Designing an antibody Fv against a bacterial toxin

The target is the toxin component of a toxin-antitoxin system from Gammaproteobacteria, or possibly one domain of it. The site spans strands, helices and loops, mixing hydrophobic and charged side chains.

Target sequence: MPTVMFPYKTLLFEWDTDKYEKVREKHGIAFEEACSVFFDIYEITYADSRFDEMRYVTIGMSDLARLLVIAWTQRNENIRLITAMKAEKSHEQRYRR

Starting Fv: VH: QVQLVQSGAEVKKPGASVKVSCKASGYTFTDYDIHWVRQAPGQGLEWVGWIYPGEGQTFYAQKFRGRVTMTRDTSISTAYMELSRLRSDDTAVYYCARENFIGDVKTLDYWGRGTLVTVSS VL: QAVLTQPPSVSGAPGQRVTISCTGSSSNIGAGQIVHWYQQLPGTAPKLLIYGNNKRRSGVPDRFSGSKSGTSASLAITGLQAEDEADYYCQSKQLPSMSKVFGGGTQLTVL

The two are predicted to dock like this:
Amino acid sequence: MPTVMFPYKTLLFEWDTDKYEKVREKHGIAFEEACSVFFDIYEITYADSRFDEMRYVTIGMSDLARLLVIAWTQRNENIRLITAMKAEKSHEQRYRR
Amino acid sequence: QVQLVQSGAEVKKPGASVKVSCKASGYTFTDYDIHWVRQAPGQGLEWVGWIYPGEGQTFYAQKFRGRVTMTRDTSISTAYMELSRLRSDDTAVYYCARENFIGDVKTLDYWGRGTLVTVSS
Amino acid sequence: QAVLTQPPSVSGAPGQRVTISCTGSSSNIGAGQIVHWYQQLPGTAPKLLIYGNNKRRSGVPDRFSGSKSGTSASLAITGLQAEDEADYYCQSKQLPSMSKVFGGGTQLTVL
Repeated sequence: MPTVMFPYKTLLFEWDTDKYEKVREKHGIAFEEACSVFFDIYEITYADSRFDEMRYVTIGMSDLARLLVIAWTQRNENIRLITAMKAEKSHEQRYRR
Repeated sequence: QVQLVQSGAEVKKPGASVKVSCKASGYTFTDYDIHWVRQAPGQGLEWVGWIYPGEGQTFYAQKFRGRVTMTRDTSISTAYMELSRLRSDDTAVYYCARENFIGDVKTLDYWGRGTLVTVSS
Repeated sequence: QAVLTQPPSVSGAPGQRVTISCTGSSSNIGAGQIVHWYQQLPGTAPKLLIYGNNKRRSGVPDRFSGSKSGTSASLAITGLQAEDEADYYCQSKQLPSMSKVFGGGTQLTVL
């Protein structure tokens, strides 16, 4: 299925349409909202080394004032979103320390 | 008072590895990220990466990915940075620094004195 | 080449005003990322001087000030004193990598 390209402020995001629909159904998070997390100056980004392709986890506040957890990878100059969900207690504790 | 005490100077040959330590005191070690920043002689500051001692999460600058490993031992409040496959342009002073909130902004508020690593044949 | 560009050196006489520029891009300062400034005295570790673009760390004289506009930041020092002779570094965050980036540094000489 096609990749969506989505400009947001100074960055270019992308995602797989089928994967996005599944994430939206499971977690109720729009990827358009998830893009805003990357501009949270308090975001925390760390590497997820479980995969051959380097993936990252970003914890941050969205423009709808929700704390989200975003899985992503870098493709050239783009941010490729993989999944997004609301933060759980452990993510909240890490973020608010 | 907050202190970050680093291990002593190291001399290594190209191809070797070095492991620098940073012992924290005066605060709760597991609550704050430790960043590593290096400075080659006569050059500027270069960010290497960070580790969160509470859970061991890391994040490395792309330039060092694959060669740097950051670890910690929470029982002795010590962070480590190991750099492998050393080459002469890795010669630098390596600093550790704590990231903390000042007001509502996170920044590097306390720095170690640095560890000189010299790589020469 | 540094992601954040600073002049390699600046100089001023005691009592004068000097400024140190930090030129970034739409991928860091221009993306709303915060700028911090560090002072490094000869032979010592860097220390935090200005944080959050324009806030002075406790103990820093009010003759030091920071500002940010567009894709650039600036450190100003008024009433220049001999003890201000040091290297100065700006620091921000680069997007999309989420990496910390330092400016190339500026050597301030007090004449």

Antibody residues carry H: for the heavy chain or L: for the light chain, and unprefixed residues belong to the target. Numbering runs sequentially along each chain. Every structure and outcome here is predicted by computation, and none is measured. Each candidate mutates the working design, the best so far, and its mutations carry forward only where stated.

1. What does valine in place of L:Leu95 do in CDR-L3? The modelled interaction gets much weaker. Leucine rests against both Leu11 and Phe39, whereas valine, one carbon smaller, reaches only Leu11. Covering both hydrophobic residues probably matters.

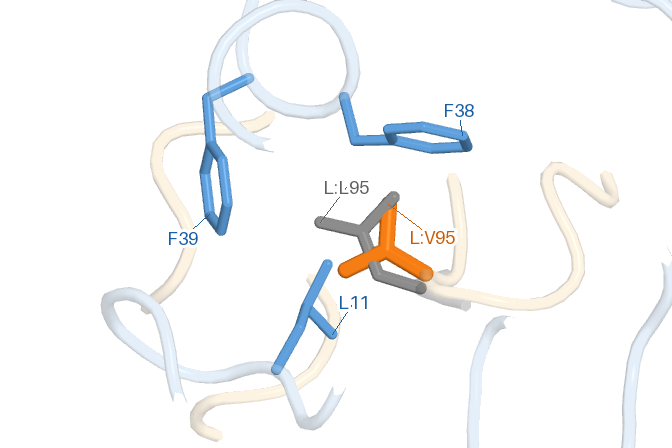
Valine in place of L:Leu95, with the old side chain gray, the new one orange, and target residues Leu11, Phe38 and Phe39 blue. The close-ups each come from a single predicted structure, whose polar contacts are dashed; the discussion ignores those that don't recur across predictions.

2. How about arginine in place of H:Asp31 in CDR-H1, with aspartate in place of L:Ser26 in CDR-L1? Predicted strength stays about the same. The old residues only graze Arg97 and Thr10, respectively, and the new ones hydrogen-bond to them. Such bonds may gain little over bonds to water.

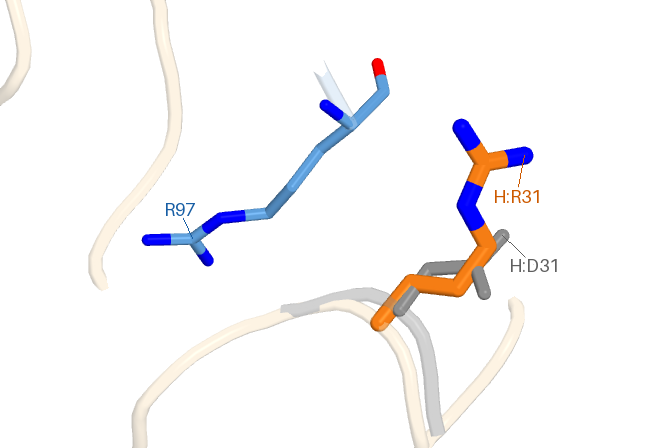
Arginine in place of H:Asp31, shown with Arg97.

3. What follows from aspartate in place of H:Tyr52 in CDR-H2 and tyrosine in place of L:Met98 in CDR-L3? The modelled interaction is essentially unchanged. Aspartate stays against Arg94 and adds salt bridges to it and Arg97. Tyrosine keeps methionine's contacts with Phe38, Glu43, Thr45 and Trp72, adding a hydrogen bond to the Phe38 backbone. H:Trp50 loses Thr45, so gains and losses may cancel.

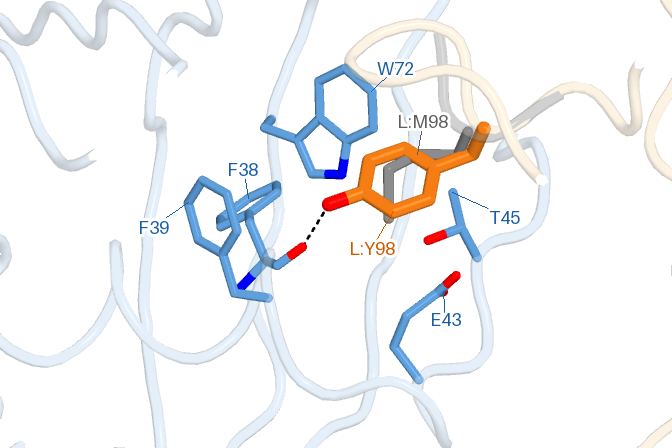
Tyrosine in place of L:Met98, shown with Phe38, Glu43, Thr45 and Trp72.

4. What if serine stands in place of H:Gln57 in CDR-H2, and aspartate in place of L:Ser97 in CDR-L3? The result is a far weaker modelled interaction. Serine preserves glutamine's packing against Tyr46 and hydrogen bond to Arg94, while position L:97 still only brushes the target. Elsewhere, Arg94 switches its salt bridge from H:Asp33 to H:Glu55. That rearrangement may be costly, but the mutated residues' own contacts do not explain the drop.

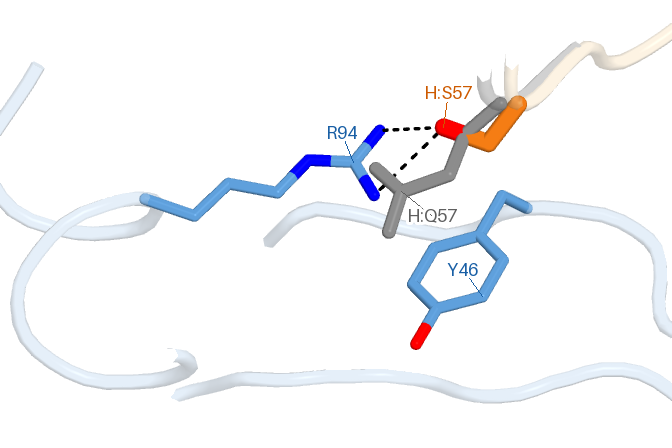
Serine in place of H:Gln57, shown with Tyr46 and Arg94.

5. How does CDR-L3 take arginine in place of L:Pro96? The modelled interaction gets stronger, and this becomes the working design. Proline lies against Leu11 and Ile79; arginine trades those contacts for a salt bridge with Glu77 and a backbone hydrogen bond to Gln74. Its long, positive side chain seems well suited to reaching that acidic loop residue.

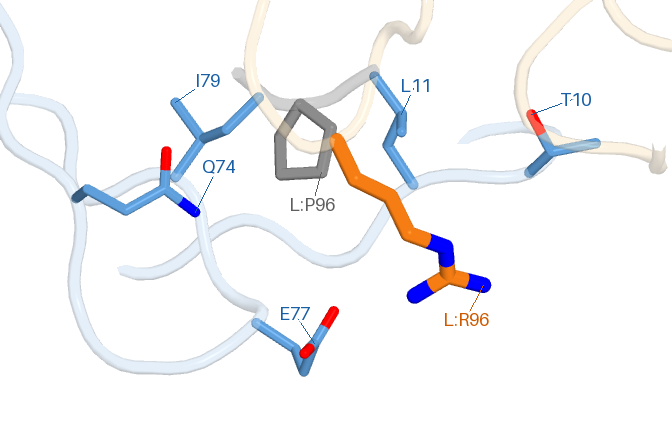
Arginine in place of L:Pro96, shown with Leu11, Gln74, Glu77 and Ile79.

6. What comes of proline in place of L:Ile34 in CDR-L1, together with phenylalanine in place of L:Met98? The pair strengthens the modelled interaction, and both mutations are kept. Proline gives up isoleucine's contact with Ile41. Phenylalanine meets the same partners as methionine, and L:Arg96 now also touches Leu11. A rigid ring may fit better beside aromatic Phe38 and Trp72, though neither mutation is tested alone.

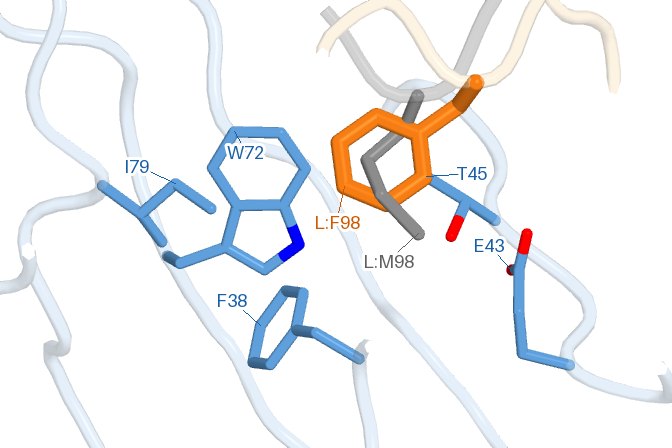
Phenylalanine in place of L:Met98, shown with Phe38, Glu43, Thr45 and Trp72.

7. What happens with glycine in place of H:Gln57? The modelled interaction weakens sharply. With no side chain, the position loses both Tyr46 and the hydrogen bond to Arg94, and H:Trp50 slips from Ile44 to Thr45. The missing contacts, perhaps with a more flexible loop, are the likely cause.

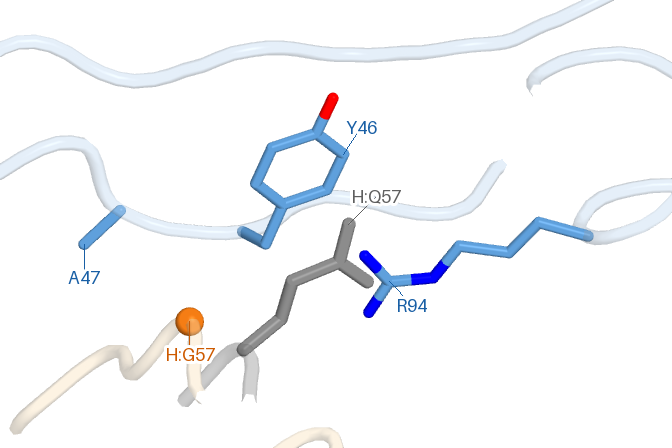
Glycine in place of H:Gln57, shown with Tyr46, Ala47 and Arg94.

8. And threonine in place of H:Trp50 in CDR-H2, with methionine in place of L:Leu95? The modelled interaction is much weaker. Tryptophan's broad ring covers Ile44 and Tyr46, while threonine makes no lasting contact. Methionine keeps Phe39 but exchanges Leu11 for Glu43. The antibody shifts, with H:Asp33 and H:Tyr52 moving from Arg94 to Arg97. Lost hydrophobic packing at either position could be responsible.

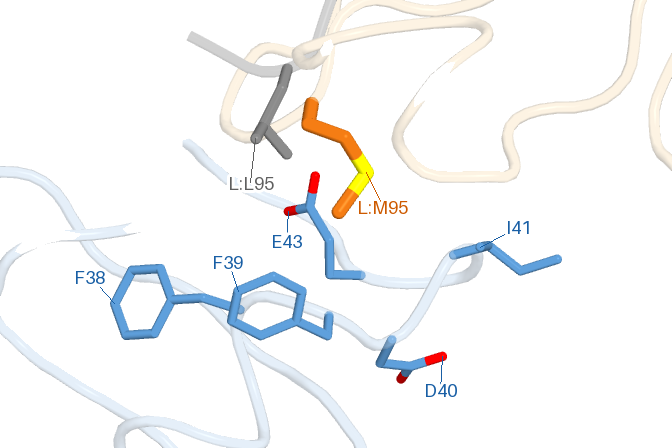
Methionine in place of L:Leu95, with the old binder laid onto the new pose, shown with Phe38, Phe39, Ile41 and Glu43.

9. What is the effect of valine in place of H:Tyr52? The modelled interaction becomes far weaker, and the antibody can no longer be placed reliably on the target. Tyrosine lies against Arg94. Valine plausibly offers that arginine neither an aromatic face nor an opposite charge, but its contacts cannot be read.

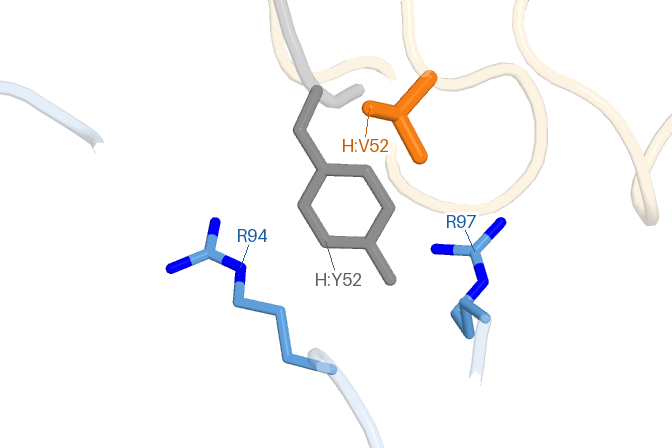
Valine in place of H:Tyr52, shown with Arg94 and Arg97.

10. How do histidine in place of H:Tyr32, isoleucine in place of H:Thr58 and valine in place of L:Leu95 fare together? They give a stronger modelled interaction, and all three join the working design. Position H:32 in CDR-H1 has no stable contact before or after, and H:58 in CDR-H2 keeps its backbone hydrogen bond with Ala47. Unlike in candidate 1, valine reaches both Leu11 and Phe39, which may be why it is tolerated here. Nearby, L:Phe98 trades Glu43 for hydrophobic Ile79. No single mutation can take the credit.

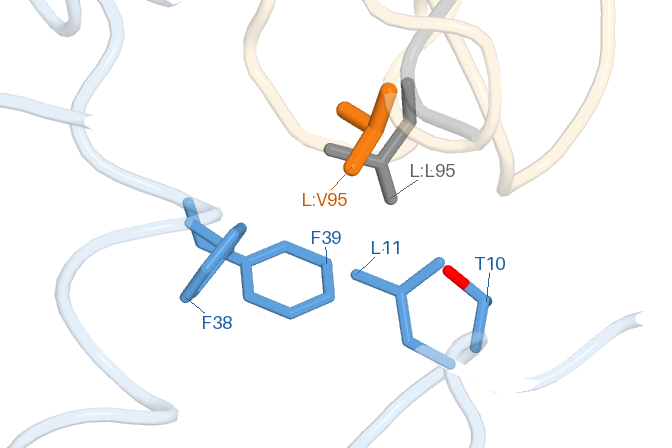
Valine in place of L:Leu95, shown with Thr10, Leu11, Phe38 and Phe39.

11. What does glycine in place of L:Lys93 bring to CDR-L3? The modelled interaction gets weaker. Lysine forms a salt bridge with Glu43 that glycine cannot replace, suggesting that this charge pair contributes.

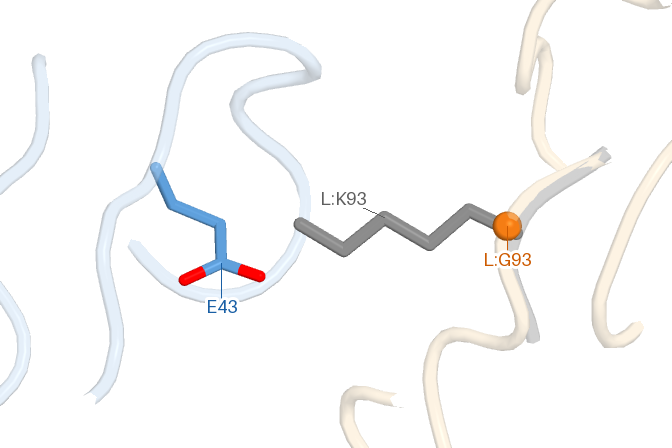
Glycine in place of L:Lys93, shown with Glu43.

12. What about glutamate in place of H:Tyr52, with tryptophan in place of both H:Gln57 and L:Gln33? Together they weaken the modelled interaction. Glutamate pairs with Arg97 but loses tyrosine's contact with Arg94. H:Trp57 lies against Tyr46, Ile59 and Arg94 without glutamine's hydrogen bond, and L:Trp33 in CDR-L1 adds Phe39 to the existing Ile41 contact. The extra packing may not repay the disturbance around Arg94.

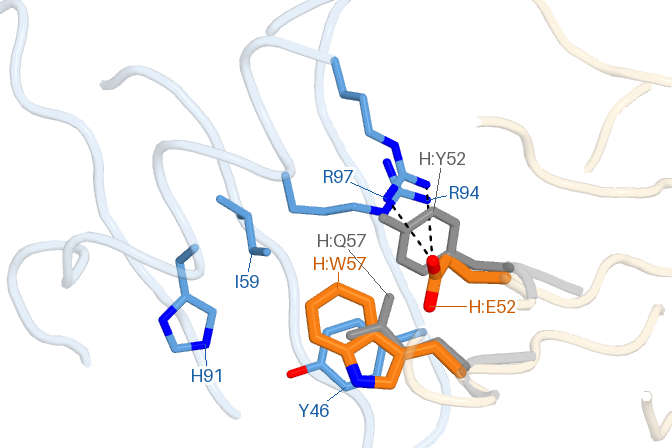
Tryptophan in place of H:Gln57 and glutamate in place of H:Tyr52, shown with Tyr46, Ile59, Arg94 and Arg97.

13. Where do isoleucine in place of H:Asp104 in CDR-H3 and tyrosine in place of L:Arg96 lead? They leave the modelled interaction much weaker. Isoleucine retains the backbone hydrogen bond to Tyr42. Tyrosine still touches Leu11 and Glu77 and hydrogen-bonds to Gln74, but cannot form arginine's salt bridge. That loss fits candidate 5, although removing the aspartate may also hurt.

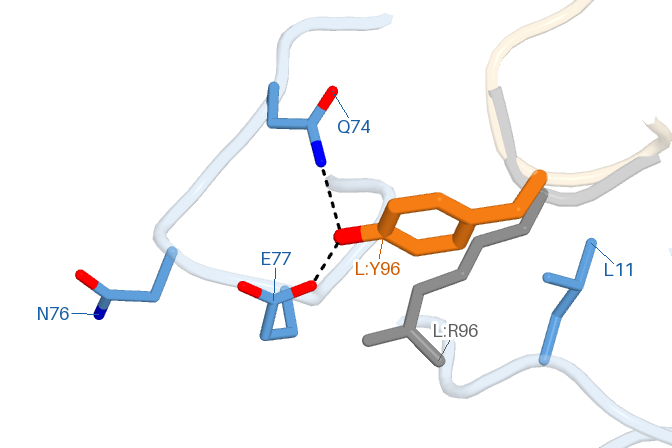
Tyrosine in place of L:Arg96, shown with Leu11, Gln74 and Glu77.

14. How does arginine in place of H:Asp31 do alongside tyrosine in place of L:Ser27 in CDR-L1? The modelled interaction comes out weaker. In this working design, unlike the starting one, H:Asp31 forms a salt bridge with Arg97. Arginine loses that contact and may be repelled, and hydrogen bonds from H:Tyr52 and H:Lys106 to Arg97 also vanish. Tyrosine sits more firmly against Thr10 than serine does, apparently without compensating.

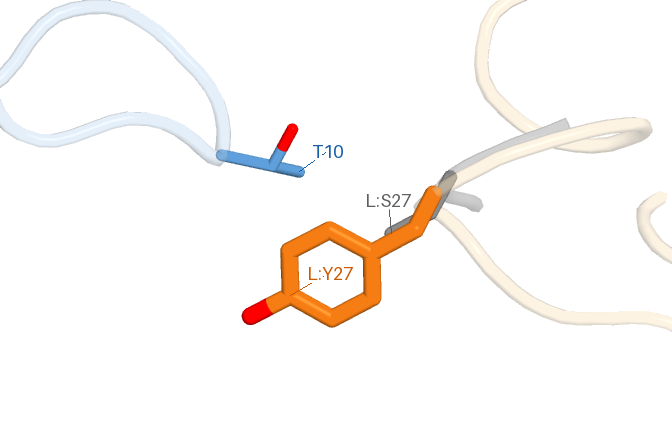
Tyrosine in place of L:Ser27, shown with Thr10.

15. What results from threonine in place of H:Ile58, proline in place of L:Arg96 and methionine in place of L:Phe98? The modelled interaction gets far weaker with these starting residues restored. The backbone bond to Ala47 survives, but proline touches Ile79 instead of Leu11 and Glu77, and methionine exchanges Ile79 for Glu43. The lost Glu77 salt bridge is again a likely contributor.

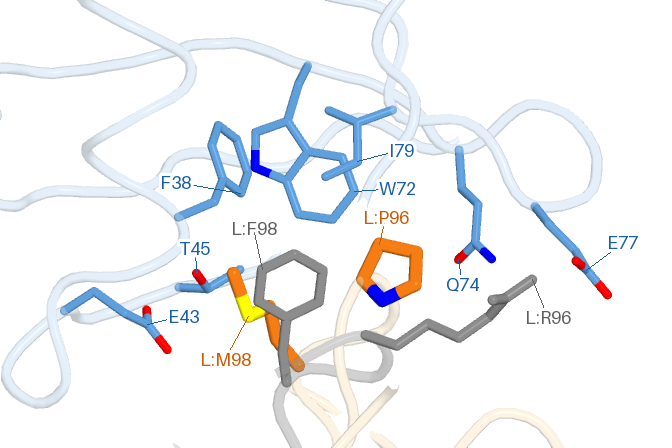
Methionine in place of L:Phe98 and proline in place of L:Arg96, shown with Phe38, Glu43, Trp72, Glu77 and Ile79.

The best design overall is candidate 10, with a confidently predicted interface and a much stronger modelled interaction than the start. It carries H:His32, H:Ile58, L:Pro34, L:Val95, L:Arg96 and L:Phe98.

Final Fv: VH: QVQLVQSGAEVKKPGASVKVSCKASGYTFTDHDIHWVRQAPGQGLEWVGWIYPGEGQIFYAQKFRGRVTMTRDTSISTAYMELSRLRSDDTAVYYCARENFIGDVKTLDYWGRGTLVTVSS VL: QAVLTQPPSVSGAPGQRVTISCTGSSSNIGAGQPVHWYQQLPGTAPKLLIYGNNKRRSGVPDRFSGSKSGTSASLAITGLQAEDEADYYCQSKQVRSFSKVFGGGTQLTVL

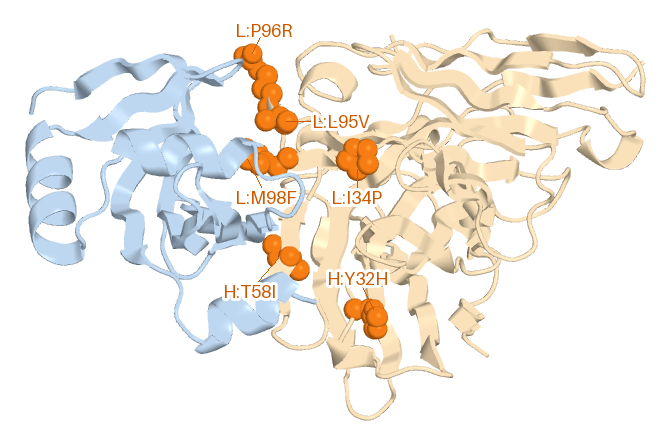
The whole final complex, with the target pale blue, the binder pale orange and side chains that differ from the start as orange spheres.

In CDR-L3, the predictions favor positive side chains at L:93 and L:96, facing Glu43 and Glu77, each supported by a single mutation. They also appear to favor a hydrophobic residue at L:95 that reaches both Leu11 and Phe39, and phenylalanine at L:98 beside Phe38 and Trp72, though the latter is tested only in combination.

On the heavy chain, they favor tyrosine at H:52 against Arg94, glutamine at H:57 linking Tyr46 and Arg94, and probably tryptophan at H:50 over Ile44 and Tyr46. Aspartate at H:52 is tolerated in one pairing. Aspartates at H:31 and H:33 complement Arg97 and Arg94, while H:58 and H:104 bond through their backbones. The predictions argue against small uncharged residues at H:50, H:52 and H:57, against breaking the charge pairs, and against adding bulk at the expense of existing polar contacts.